A nanobody against a YciI-related domain

The site posed a problem of mixed chemistry. On this YCII-related domain-containing protein from Actinomycetota, aromatic and aliphatic side chains from helices and strands lay among acidic and basic ones. A binder had to cover the greasy surface without stranding charged groups away from water or a partner.

Target sequence: MKYAMLIYGDDSQWVDLPGEEKVKLRAEEMPRWVALFEELQKADPDVSGHELDGRTTAKVVRVRDGERIVTDGPFAETKEVVGGVFLADLPDLDEAIRLASQIPVAEMGSIEIRPVVQ

Starting nanobody: QVQLVESGGGLVQAGASLRLSCAASGSDGVKFLIEVGWYRQAPGKQRELVAAIPAFGGRTNYADSVKGRFTISRDRAKNMVYLQMNSLKPEDTAVYYCNFNYILGGKYETSWGQGTQVTVSS

Predicted starting complex, target first:
Amino acid sequence: MKYAMLIYGDDSQWVDLPGEEKVKLRAEEMPRWVALFEELQKADPDVSGHELDGRTTAKVVRVRDGERIVTDGPFAETKEVVGGVFLADLPDLDEAIRLASQIPVAEMGSIEIRPVVQ
Amino acid sequence: QVQLVESGGGLVQAGASLRLSCAASGSDGVKFLIEVGWYRQAPGKQRELVAAIPAFGGRTNYADSVKGRFTISRDRAKNMVYLQMNSLKPEDTAVYYCNFNYILGGKYETSWGQGTQVTVSS
Repeated sequence: MKYAMLIYGDDSQWVDLPGEEKVKLRAEEMPRWVALFEELQKADPDVSGHELDGRTTAKVVRVRDGERIVTDGPFAETKEVVGGVFLADLPDLDEAIRLASQIPVAEMGSIEIRPVVQ
Repeated sequence: QVQLVESGGGLVQAGASLRLSCAASGSDGVKFLIEVGWYRQAPGKQRELVAAIPAFGGRTNYADSVKGRFTISRDRAKNMVYLQMNSLKPEDTAVYYCNFNYILGGKYETSWGQGTQVTVSS
């Protein structure tokens, strides 16, 4: 079954100037990303994934009473904003959950999993 | 495969600023971009991470020695990565390399530029 995995991150983490140290998490994340992509491609060679630009590039379009309304920013004003999407054909939801839990962002943000209607 | 060209290096005095640029090309067929970053290598030392921007909402990272002085940024539309270097110190003297990590053809790939020299005199 095909699943969408929506990656939600707190975009305050995209610019971070804390005190002193640590934030070597990044170097440790790279092998985890590589392992995840290898598993995803093994499960679905046609897996797709797209990084989305930051919240300031978002537009929301509505039509009300025949009038087009365009507003800036993401649909919901939350700390977590969608930053990427994977589409993968996986055996079941349990496997989708297992793979999503390996996405490094899941430790600081959220991964929303939705079956794709086909 | 992705090709990277750095620019903006030079000789400056301590306390000065420089802005490095990294232009990426040949990204057709990249399935997943994982991370972009800047590394540096001083004479007689190993290459070290300076700053990195992970994809997919990951946390931007800085080496402790450059926090508060350097800022990494990315213009995704122009396929550019920048390093704004302020309050430069002689210890920042190094060749600076742009780095992209990505998946191409089902395989993890890493691209490096040829580097740009930054020299900070006292």

Residues were numbered sequentially along each chain, not by an antibody scheme. All structures, and all verdicts on whether binding rose, fell or held steady, came from computation rather than measurement. Each design was made from the best so far, the incumbent, and compared with it.

The first design, E35S in CDR1 with F56S in CDR2, was predicted to bind worse. Binder E35 had formed a salt bridge with target R26, while binder F56 had lain against target I7, W33, G84 and F86. The variant could not be placed reliably. Serine offers neither a charge nor a broad nonpolar face, so either loss could have been responsible.

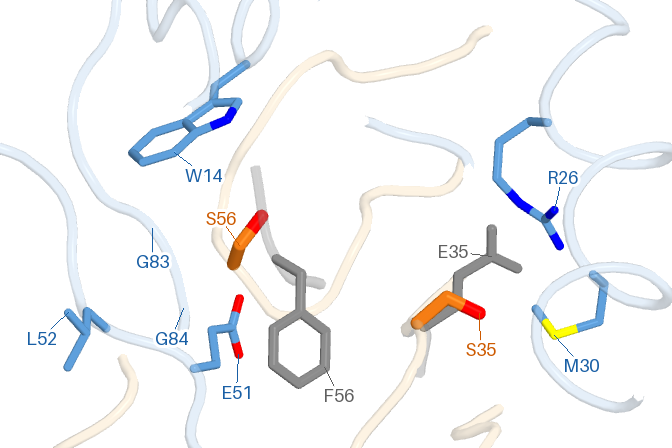
F56S and E35S laid onto the earlier pose near target R26, M30, E51 and G84, with old side chains gray, new ones orange and target residues blue. Each close-up shows one of several predicted models, with close polar atoms joined by dashes; only those that persist from model to model count as bonds in the text.

P54M and G58L, both in CDR2, were predicted to strengthen binding. The proline and glycine had only grazed the target. In a shifted pose, binder M54 lay along target R26, E29 and M30, and binder L58 reached target G9, G83 and V105. Glycines leave room on a strand's surface, which leucine plausibly filled. The pair was carried forward.

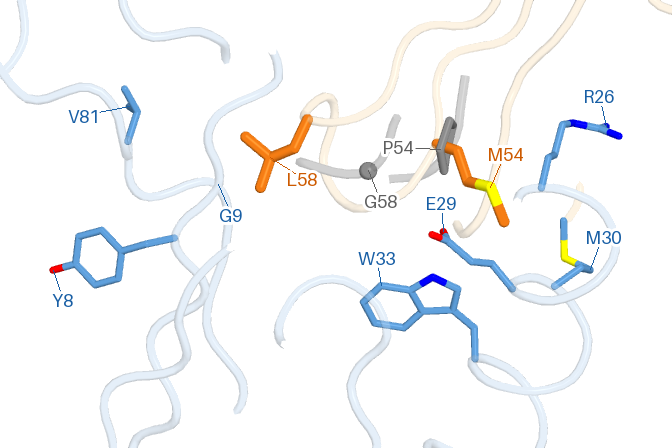
G58L and P54M near target G9, R26, E29 and M30.

With D28S in CDR1, R59Y in CDR2 and I103W in CDR3, predicted binding stayed about the same. Binder Y59 gave up arginine's salt bridge to target E29 and touched target D11, W14 and V105. Binder W103 added contacts with target E38 and Q41, while position 28 made no lasting contact. Losses elsewhere at target M30 and W33 may have offset the gains. The incumbent stayed.

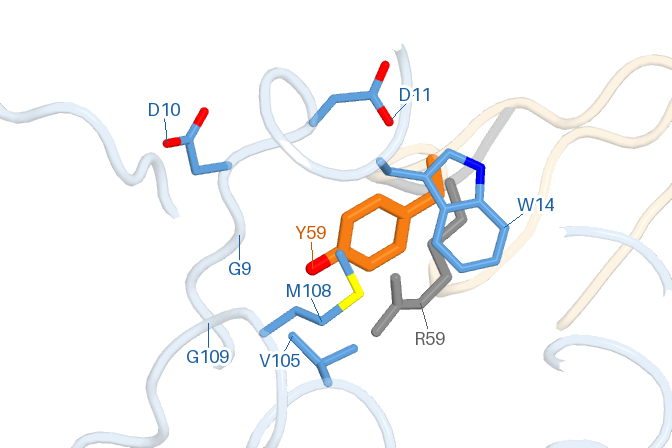
R59Y near target D11, W14 and V105.

Combining F32D in CDR1 with L58F and R59G gave a design predicted to bind far worse, and no dependable pose emerged. Binder F32 had nestled among target W33, F37 and F86, an aromatic cluster ill suited to a carboxylate. Phenylalanine may also have crowded the leucine's place at 58, and glycine at 59 could not keep the salt bridge to target E29.

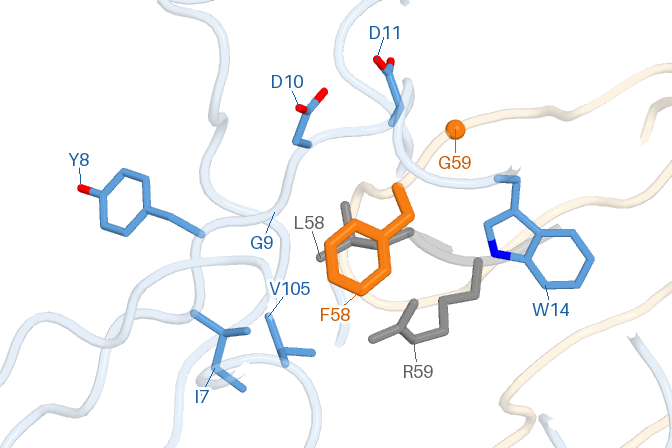
L58F and R59G near target G9, W14 and V105.

M54V with A55F was predicted to weaken binding. The short, branched valine lost methionine's contacts with target R26, E29 and M30. Binder F55 met only target W33, as alanine already had, so its bulk brought no new partner. Reduced reach at 54 was a likely cost.

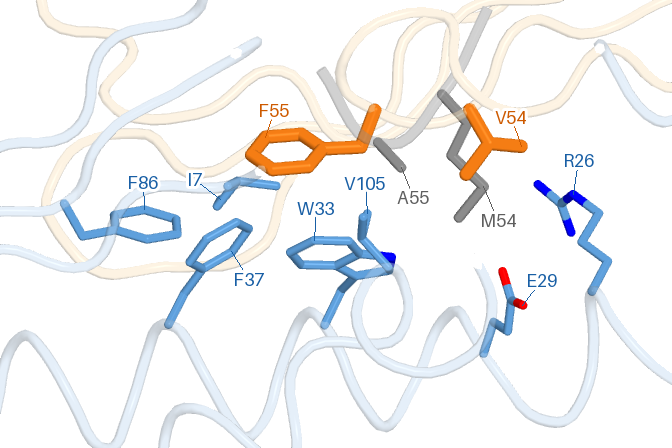
A55F and M54V near target R26, E29 and W33.

The design carrying T60L in CDR2 and N101D in CDR3 was predicted to bind worse. Binder L60 leaned on target W14 but lost the backbone hydrogen bond to it. Binder D101 gained a salt bridge to target R26 while remaining against target M30. The cost of shedding water from a charge beside methionine may have outweighed that pairing, though the changes were not separated.

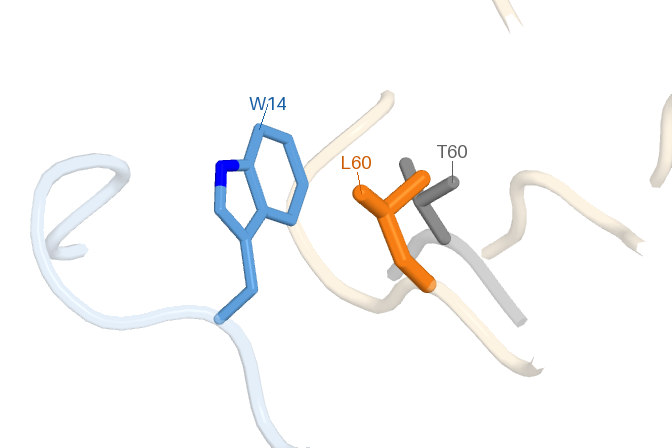
T60L beside target W14.

Predicted binding also fell with M54Q and N101S. Glutamine is about as long as methionine, yet binder Q54 merely brushed target R26 and E29, suggesting that nonpolar character mattered as well as reach. Binder S101 lost asparagine's contact with target M30.

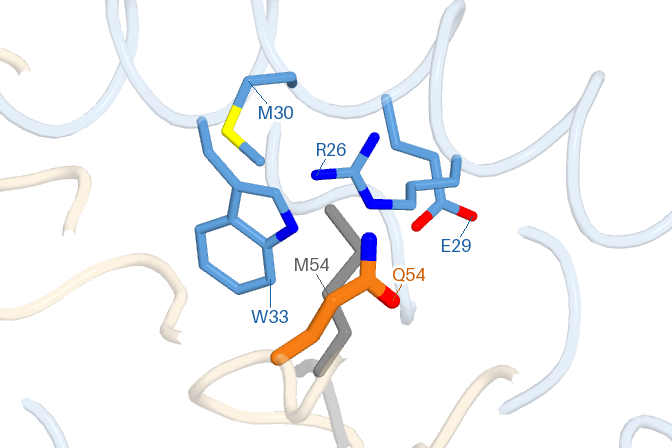
M54Q near target R26, E29 and M30.

I103W, G105E and Y108H, all in CDR3, were predicted to bind better and were kept. Isoleucine had touched only target F37, whereas binder W103 spread across target V34, F37 and E38 and hydrogen-bonded to Q41. An indole, with its broad face and polar NH, suits such a partly greasy helix. Binder H108 kept the contact with target V34, and binder E105 found no steady partner. Tryptophan was the likeliest contributor, although it had appeared earlier in a design with no net gain.

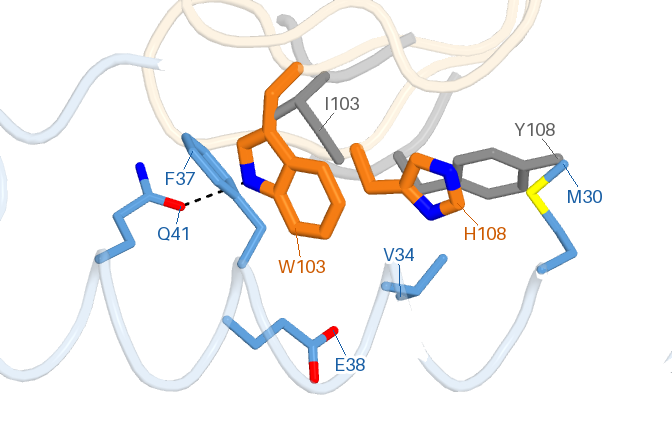
I103W and Y108H near target V34, F37, E38 and Q41.

F32V, T60D and N61S were predicted to weaken binding sharply. Binder V32 touched target F37 and G49 but no longer W33 or F86, apparently too small to span the aromatic cluster. In CDR2, binder S61 lost asparagine's hydrogen bond to the backbone of target K22 and its contact with R26. Binder D60 kept the backbone bond to target W14, making it the least obvious cause.

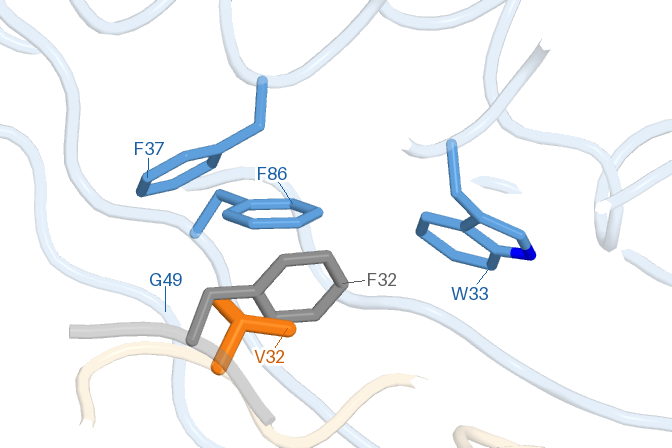
F32V near target W33, F37, G49 and F86.

Next came L58G with N101F, predicted to bind worse. Returning to glycine gave up the packing against target G9, G83 and V105. Binder F101 gained packing on target M30 and V34, but binder F32 lost touch with target W33. The result fitted a useful role for leucine at 58, without clearing the phenylalanine of blame.

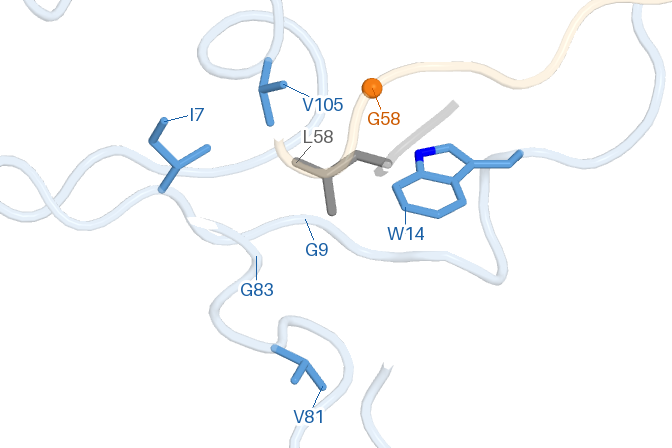
L58G near target G9, G83 and V105.

For E35P, F56E and the CDR3 change G106V, the prediction was far worse binding. No trustworthy pose was found. Binder F56 had occupied a hollow formed by target I7, W33, G83, G84 and F86, next to acidic E51, and glutamate there would face both burial and repulsion. Proline also removed the salt bridge to target R26, while binder G106 had scarcely touched the target.

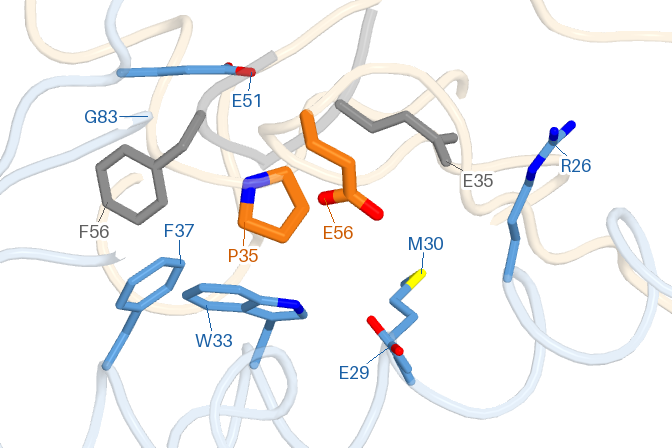
F56E and E35P near target R26, M30, W33 and E51.

F56E with R59K and H108N was likewise predicted to bind far worse, again without a reliable pose. Lysine preserved the charge that had paired with target E29, and histidine had touched only target V34, so these looked the milder changes. The glutamate at 56, shared with the previous design, was the strongest suspect.

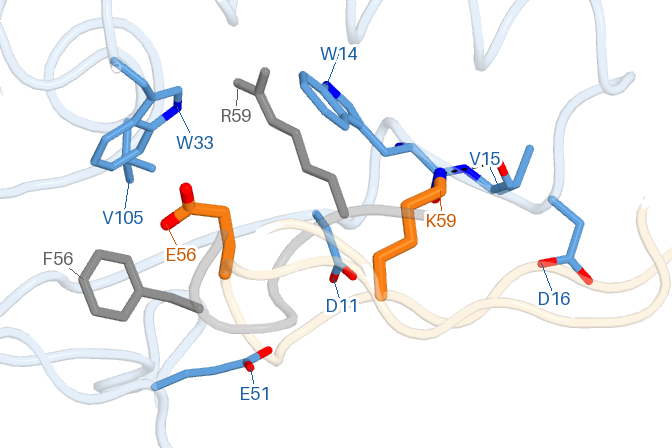
F56E and R59K near target W14, W33 and E51.

E35L and N61G together were predicted to weaken binding. Binder L35 still touched target M30 but could not pair with target R26. Binder G61 lost the hydrogen bond to target K22 and the packing on K22 and R26, and the pose moved. Both changes removed polar partners from this basic stretch of helix, which probably loosened the fit.

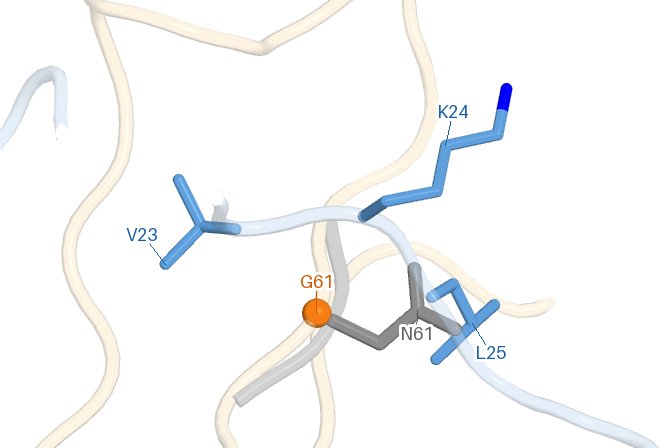
N61G near target V23, K24 and L25, with the old binder laid onto the new pose.

A design with T60L, W103I and H108L was predicted to bind worse. Binder I103 retreated to target F37 alone, giving up V34, E38 and the hydrogen bond to Q41. Binder L108 still touched target V34, and binder L60 this time kept its backbone bond to target W14. The clearest local loss was at 103.

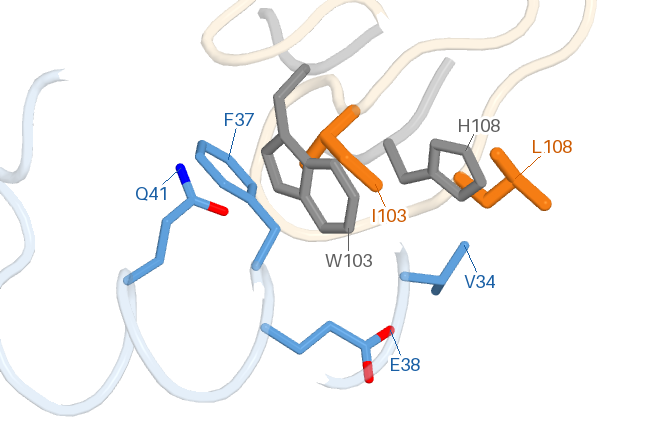
W103I and H108L near target V34, F37, E38 and Q41.

W103I and H108L, with threonine left at 60, were also predicted to bind worse. The same tryptophan contacts vanished, and a new backbone hydrogen bond from binder G106 to target Q41 did not compensate. T60L was therefore not needed for the decline. The case for tryptophan grew, though an effect of H108L could not be excluded.

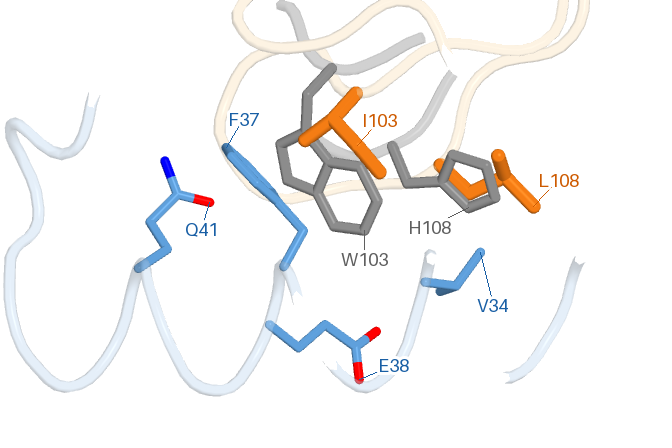
W103I and H108L beside the target helix bearing V34, F37 and Q41.

Introducing F56L, N61H and N101Y weakened predicted binding. In an altered pose, binder L56 retained target I7 and W33 but lost the strand surface at E51, G83, G84 and F86. Binder H61 lost the hydrogen bond to target K22. Binder Y101 made extensive contacts from target M30 to F37, to no net benefit. Being nonpolar seemed insufficient at 56, where a flat ring covered more of the sheet.

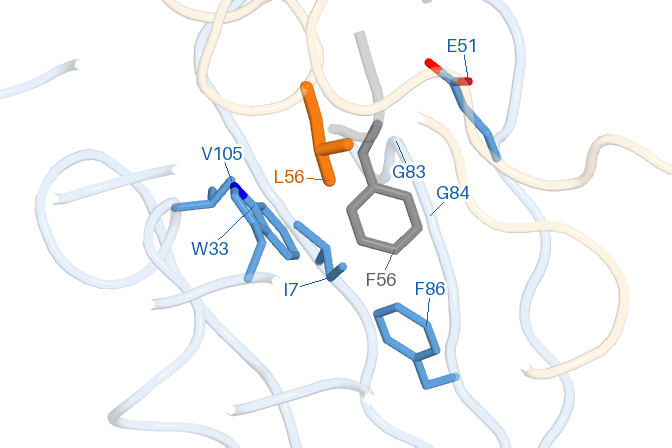
F56L near target I7, W33, G84 and F86.

R59Y paired with N61E was predicted to strengthen binding. Binder Y59 traded the salt bridge to target E29 for a broad seat on target D10, D11, Q13, W14, V105 and M108, with a hydrogen bond to Q13. Binder E61 formed a salt bridge to target K22 and a hydrogen bond to W14. Tyrosine's ring and hydroxyl suited that mixed surface, but its earlier appearance had brought no net gain, so the glutamate or the surrounding changes probably mattered too. This became the incumbent.

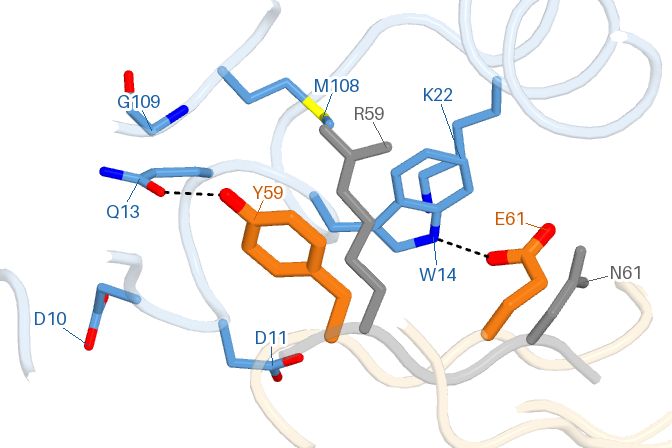
R59Y and N61E near target D11, Q13, W14, K22 and M108.

D28S, with L104M and T110E in CDR3, was predicted to bind better and was carried forward. None of these positions held a steady contact with the target before or after, so the contacts did not explain the gain.

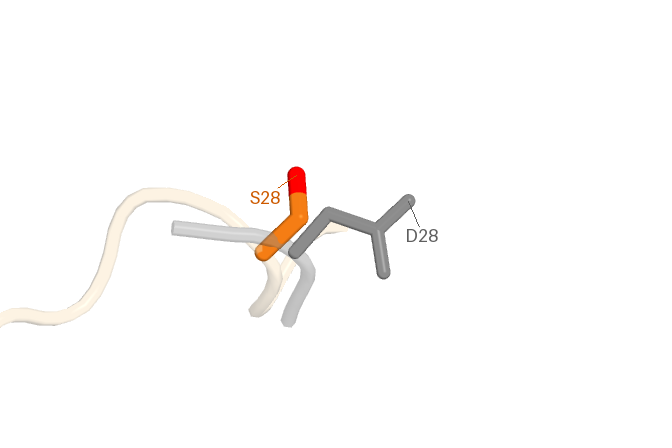
D28S, with no target residue close enough to be drawn.

I34F in CDR1, with G57V and T60V in CDR2, was predicted to bind far worse. Binder F34 met the same target M30, W33 and F37 as isoleucine had. Binder V57 lost glycine's backbone hydrogen bond to target E51, and binder V60 lost the one to target D11. Valine restricts the backbone far more than glycine and may have distorted the loop, though crowding at 34 was also possible.

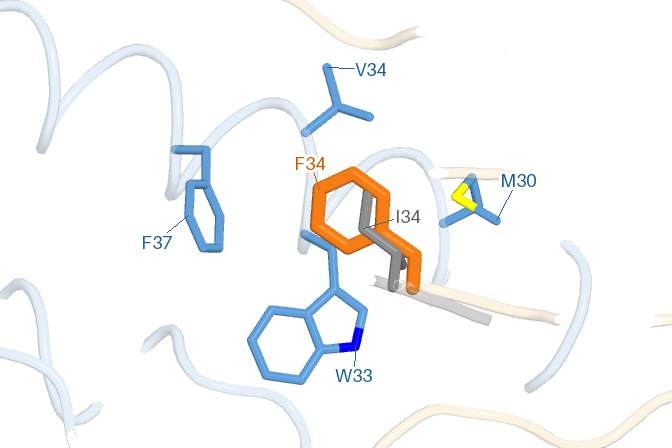
I34F near target M30, W33 and F37.

The best design overall was the one completed by D28S, L104M and T110E, which also carried P54M, G58L, R59Y, N61E, I103W, G105E and Y108H. It was predicted to bind far better than the starting nanobody, with a confidently modelled interface.

Final nanobody: QVQLVESGGGLVQAGASLRLSCAASGSSGVKFLIEVGWYRQAPGKQRELVAAIMAFGLYTEYADSVKGRFTISRDRAKNMVYLQMNSLKPEDTAVYYCNFNYWMEGKHEESWGQGTQVTVSS

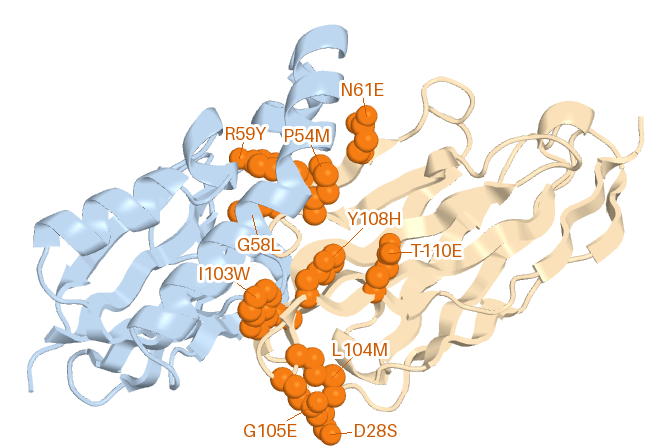
The whole final complex, with the target pale blue, the binder pale orange and side chains that differ from the start as orange spheres.

The predictions favored a nonpolar core with polar partners matched around its rim, although changes always came in groups and individual roles remained inferences. The core was binder F32 against target F37 and F86, binder I34 against target M30, W33 and F37, and binder F56 and L58 on the strand surface around target I7 and G83. A long, flexible, nonpolar side chain suited binder position 54. Aromatics able to hydrogen-bond suited the edges, with binder Y59 by target Q13 and W14, and binder W103 by target F37 and Q41.

Among charges, the favored design placed binder E35 at target R26 and binder E61 at target K22. Its framework R74 and R76, never varied, faced target E51, with R76 also reaching D53. Binder G57 and T60 supplied backbone hydrogen bonds. The predictions argued against smaller or charged residues at binder positions 32 and 56, against shortening 54, 58 or 103, and against losing the polar partners at 35 and 61 or stiffening 57. Extra bulk at 55 or 101 never appeared in a design predicted to bind better.